An exposed β-strand poses a particular chemical problem: a binder must match its backbone hydrogen bonds while accommodating the charged and nonpolar side chains around it. The target here is the preprotein translocase subunit SecB from Pseudomonas, and the binder is a 64-residue miniprotein.

Target sequence: MDRHAIQLSNITVDELYIKILDRESFDGKSFPRDFSLTVSRSDYDAEDKVISVRLEMNLQPESEIIDRPFEMRIKIAGHFEVDEDNFPMEQINNFAENNAPVLLIPYIREQAYSLSIRAGVDPVLFPLVQVPIFRITKKEVKE

Starting binder: QKDPDGWYLVEKIRLILIYIEIDGDDIYIFIIDFTYGNGDTDRIIIIINIRDKKVYVFIFYNKL

A model that predicts structures supplies every contact and outcome below, so none is an experimental measurement.

At the start, the binder's first strand, from Tyr8 to Leu17, pairs with the target backbone from Arg41 to Arg33. Binder Trp7 rests against target residues 40 to 42 and 52 to 54, while binder Lys2 and Asp3 form salt bridges with target Asp43 and Arg54, respectively. This design is the first running best.

## Step 1

What happens when binder Tyr8 changes to Gln?

The substitution is predicted to be harmless. Tyrosine lies along target Arg41, Ser42 and Asp43 and hydrogen-bonds to Asp43, whereas glutamine touches and hydrogen-bonds to Arg41. The backbone bond to Arg41 survives, which may explain the tolerance. The running best keeps Tyr8.

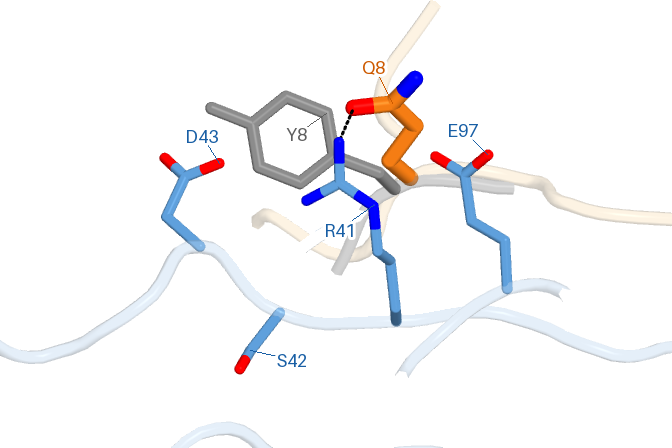
Binder Tyr8 (gray) to Gln (orange), with target Arg41, Ser42, Asp43 and Glu97 in blue. Dashes in these pictures mark polar contacts in a single prediction; the text follows the consensus of the predictions, so the two can differ.

## Step 2

How does the binder fare with Ile16 to Glu in its first strand and Asp42 to Glu in its third?

Predicted affinity is about the same, and neither is kept. Position 16 trades contact with target Ile65 for a glancing approach to Arg33. Glu42 retains the salt bridge to target Arg135 but not Lys138. Binder Ile20 and Ile22 now meet target Phe31, perhaps offsetting the losses.

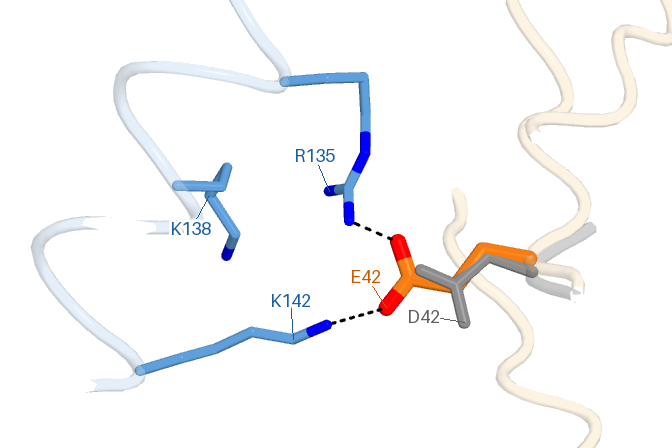
Binder Asp42 to Glu, with target Arg135, Lys138 and Lys142.

## Step 3

What does a larger ring do, with binder Tyr8 to Trp?

The modelled interface holds level, so Tyr8 stays. Tryptophan preserves the backbone bond and packing with target Arg41, plus a hydrogen bond to Asp43, but its extra surface finds no new partner.

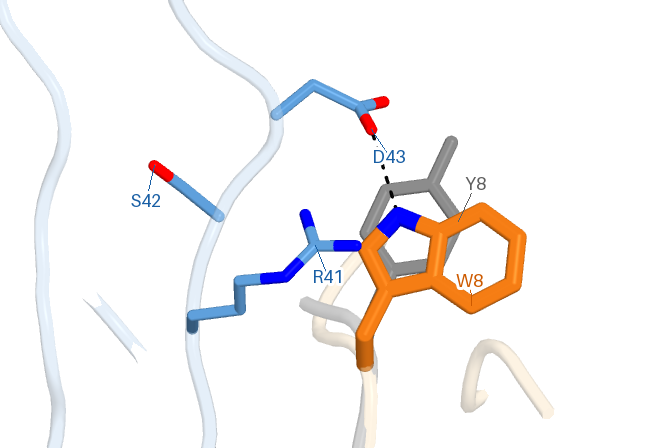
Binder Tyr8 to Trp, with target Arg41, Ser42 and Asp43.

## Step 4

What follows from Ile13 to Met, midway along the binder's first strand?

Predicted binding hardly changes, and Ile13 remains. The flexible methionine adds side-chain contact with target Leu37 to the existing backbone bond, while binder Leu17 parts from target Leu128. Gain and loss may cancel.

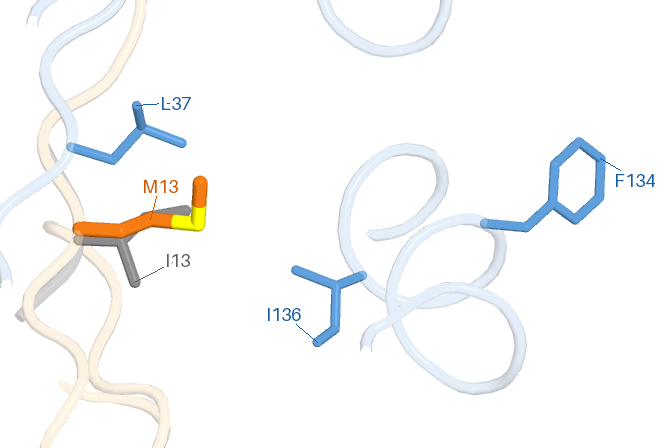
Binder Ile13 to Met, with target Leu37, Phe134 and Ile136.

## Step 5

Does Asn38 to Glu, in a binder loop, matter?

It is predicted to be neutral and is set aside. Neither residue holds a lasting contact with the target. The binder moves, separating its Leu17 from target Leu128 and its Asp42 from target Arg135, which suggests those contacts are dispensable.

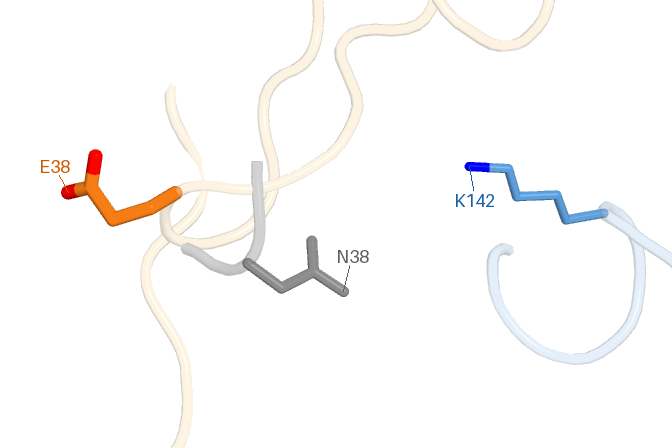
Binder Asn38 to Glu, with target Lys142.

## Step 6

What comes of reversing a first-strand charge, with binder Lys12 to Glu?

Predicted affinity stays level, and Lys12 is retained. Lysine only grazes target Ser36, Leu37 and Thr38, and glutamate the last two. These neighbors are uncharged, so the sign plausibly matters little. Elsewhere, binder Leu15 and Asp40 gain target Pro127 and Arg135, respectively, while binder Leu17 loses Leu128.

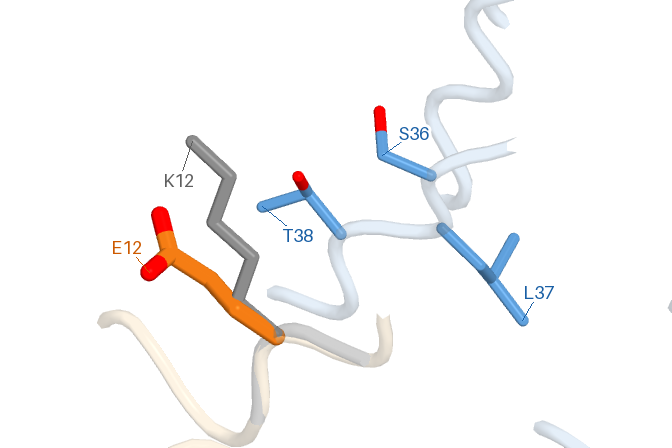
Binder Lys12 to Glu, with target Ser36, Leu37 and Thr38.

## Step 7

How do binder Ile16 to Leu and Asp42 to Pro fare together?

The pair is predicted to be harmless but is not adopted. As the binder repositions, Leu16 leans on target Asp34 instead of Ile65. Pro42 exchanges the salt bridges to target Arg135 and Lys138 for nonpolar contact with Val141. Proline usually disrupts strands, yet no net cost appears here.

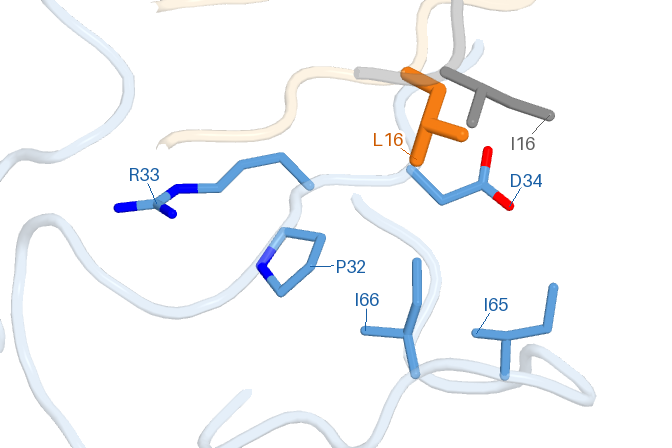
Binder Ile16 to Leu, with target Pro32, Arg33, Asp34, Ile65 and Ile66.

## Step 8

What about Ile13 to Val, with Lys63 to Glu in the binder's fourth strand?

The result is a comparable predicted binder, and the running best stands. Valine, β-branched like isoleucine and well suited to a strand, keeps the backbone bond to target Leu37. Position 63 has no settled target partner with either charge.

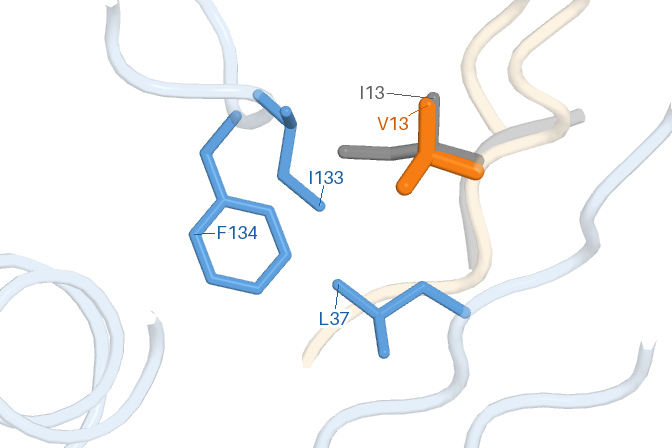
Binder Ile13 to Val, with target Leu37, Ile133 and Phe134.

## Step 9

What does binder Leu17 to Tyr do at the end of the paired stretch?

The modelled interface neither improves nor deteriorates. Tyrosine reproduces leucine's backbone bond to target Arg33 and its contacts with Arg33 and Leu128. The ring apparently adds little, and Leu17 stays.

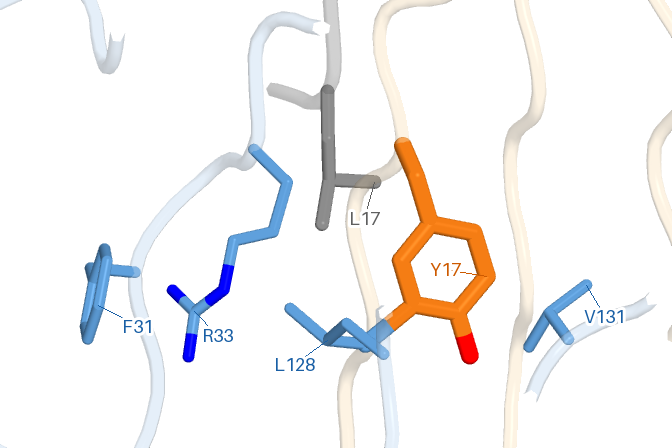
Binder Leu17 to Tyr, with target Phe31, Arg33, Leu128 and Val131.

## Step 10

How does the binder respond to Ile16 to Arg?

Predicted affinity increases, making this the new running best. Isoleucine lies against target Ile65, whereas arginine forms a salt bridge with target Asp34. The binder resettles, bringing its Ile20, Ile22 and Tyr28 against target Phe31 and drawing Leu17 off target Leu128.

Charge pairing is a plausible cause, since Glu and Leu at position 16 bring no gain, though each comes with a second substitution. The new placement may also contribute.

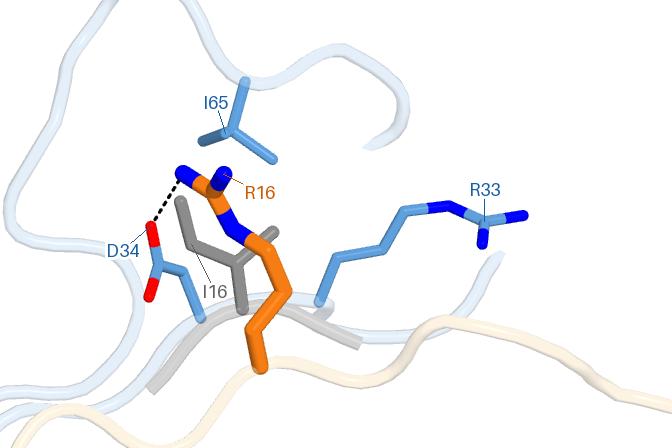
Binder Ile16 to Arg, with target Arg33, Asp34 and Ile65.

## Step 11

With Arg16 carried forward, what does Asn62 to Glu do in the binder's fourth strand?

Predicted binding is much the same, so Asn62 stays. Asparagine hydrogen-bonds to target Arg135, but glutamate finds no stable partner despite its complementary charge. Binder Ile13, Tyr28 and Ile44 also leave target Ile136, Phe31 and Val131, respectively. The contacts do not explain why these losses cost so little.

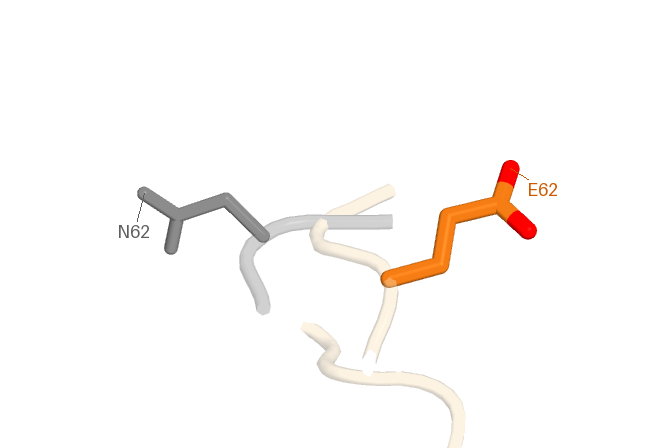
Binder Asn62 to Glu, with the old binder overlaid on the new pose.

## Step 12

What if Asn62 to Glu comes with Asp40 to Glu in the binder's third strand?

The combination is predicted to be harmless and is not retained. Asp40's salt bridge with target Arg135 dwindles to a marginal contact, and binder positions 42 and 62 lose their bonds to that arginine too. Binder Tyr28 and Ile44 again lose their partners. The polar network around Arg135 seems to contribute little, perhaps because water competes for it.

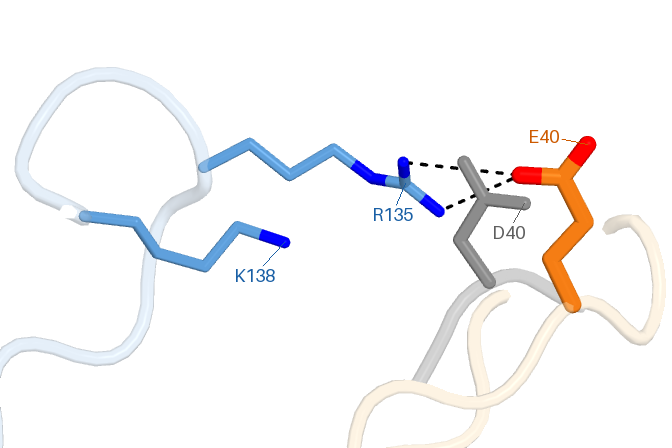
Binder Asp40 to Glu, with target Arg135 and Lys138.

## Step 13

What is the effect of Phe30 to Leu in the binder's second strand, together with Asp42 to Leu?

Predicted affinity barely moves, and both are left behind. Phe30 contacts target Phe31 and Pro127, and Asp42 pairs with target Arg135, but neither leucine engages the target consistently. The binder shifts, and its Ile13, Leu17 and Ile20 lose packing contacts as well. One inference is that the interface depends mainly on other positions.

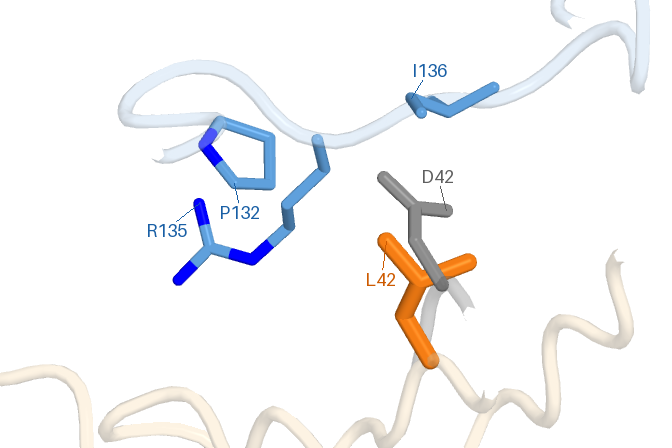
Binder Asp42 to Leu, with target Pro132, Arg135 and Ile136.

## Step 14

What happens with Asp26 to Glu in the binder's second strand and Asn49 to His in its third?

The modelled interface improves greatly, and both join the running best. Neither position has a persistent target contact before or after. The binder adopts a different placement, in which its Lys12, Arg14 and Arg16 lie against target Thr38, Ser36 and Asp34, respectively. Binder Ile13 leaves target Ile136, and Ile20 and Ile22 leave target Phe31.

The benefit may be indirect, through a closer fit along the paired strands. The contacts do not reveal how it arises, and neither substitution can be credited alone.

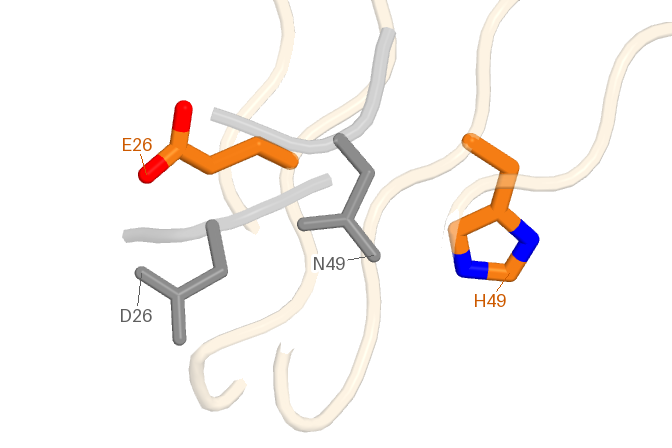
Binder Asp26 to Glu and Asn49 to His, with the old binder overlaid on the new pose.

## Step 15

How does the binder fare with Arg16 to Ile and Asn62 to Gln?

It is a similar predicted binder, so Arg16 and Asn62 remain. In the running best, Arg16 rests against target Asp34 without its earlier salt bridge, and isoleucine only brushes Arg33 and Asp34. Position 62 lacks a regular partner either way. Arginine's advantage therefore appears to depend on the binder's placement.

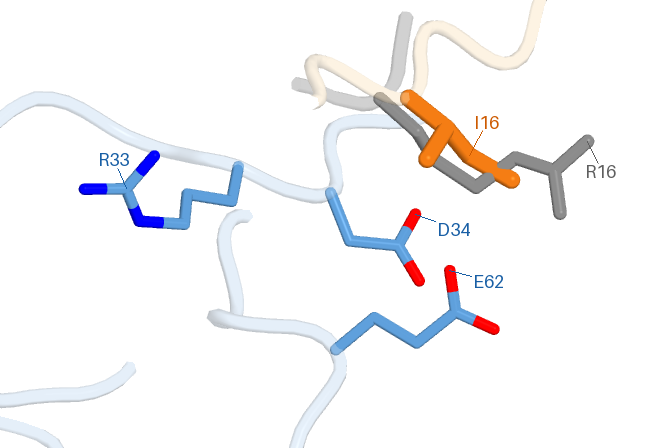
Binder Arg16 to Ile, with target Arg33, Asp34 and Glu62.

## Step 16

What does Lys54 to Asp do in the binder's fourth strand?

The reversal is predicted to be harmless and is not kept. Neither side chain has a steady partner on the target, which probably explains the indifference to charge. Binder Phe34 loses contact with target Phe134 at no evident cost.

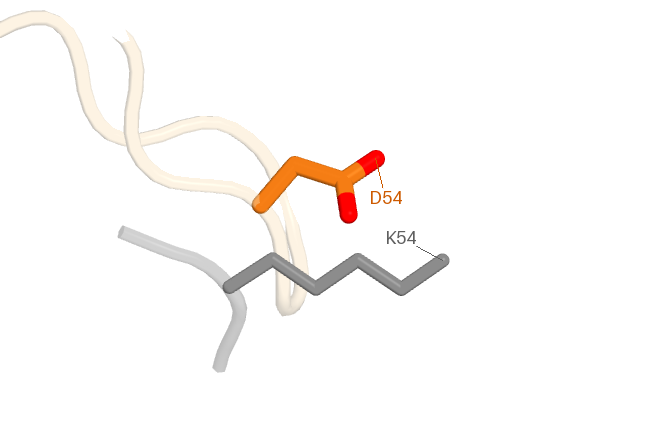
Binder Lys54 to Asp.

## Step 17

What results from Pro4 to Asp in the binder's opening loop and Ile45 to Thr in its third strand?

Predicted affinity is essentially unchanged, and the running best stands. Both positions become more polar without engaging the target. Binder Lys63 approaches the like-charged target Lys142, and binder Phe34 leaves target Phe134, with no apparent net penalty.

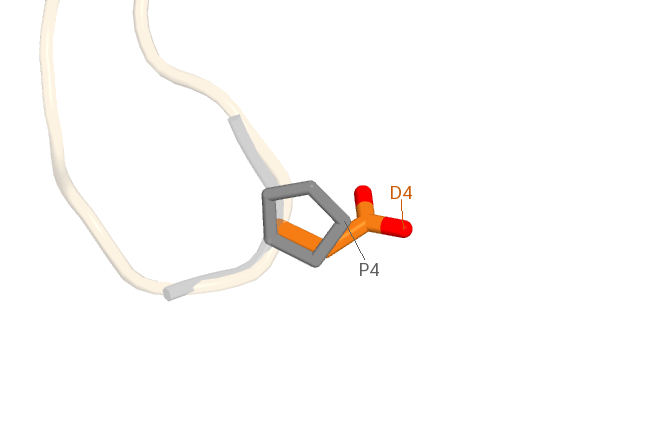
Binder Pro4 to Asp.

## What this target wants

The overall best is the design from step 14, a far better predicted binder than the start, with a confidently modelled interface. It carries Ile16 to Arg, Asp26 to Glu and Asn49 to His.

Final binder: QKDPDGWYLVEKIRLRLIYIEIDGDEIYIFIIDFTYGNGDTDRIIIIIHIRDKKVYVFIFYNKL

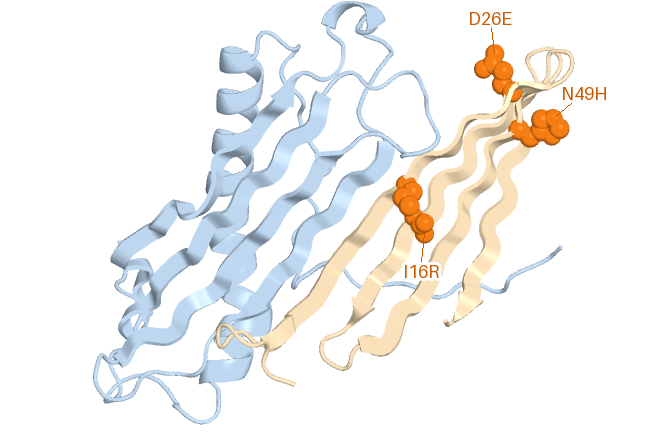
The final complex, with the target pale blue, the binder pale orange and the side chains that differ from the start as orange spheres.

The predictions favor a binder strand whose positions 8, 10, 11, 13, 15 and 17 bond to the backbone of target Arg41, Val39, Leu37, Phe35 and Arg33. Side chains there have some freedom: Tyr, Gln or Trp serves at 8, Ile, Met or Val at 13, and Leu or Tyr at 17.

Around that strand, the best model uses the binder's large aromatic Trp7 and nonpolar Val10 for packing, and sets binder Phe34 against target Phe134 and Ile136. Binder Lys2, Asp3 and Arg14 complement the charges of target Asp43, Arg54 and Asp34. These binder positions are never varied, so their preferences are inferred from contacts alone.

The predictions also favor Glu26 with His49 and, at least before that pair arrives, arginine at 16 beside target Asp34. No step is predicted to be harmful, so no side chain is ruled out. What they discourage is relying on larger rings at 8 or 17, or on acidic partners for target Arg135, to raise predicted affinity.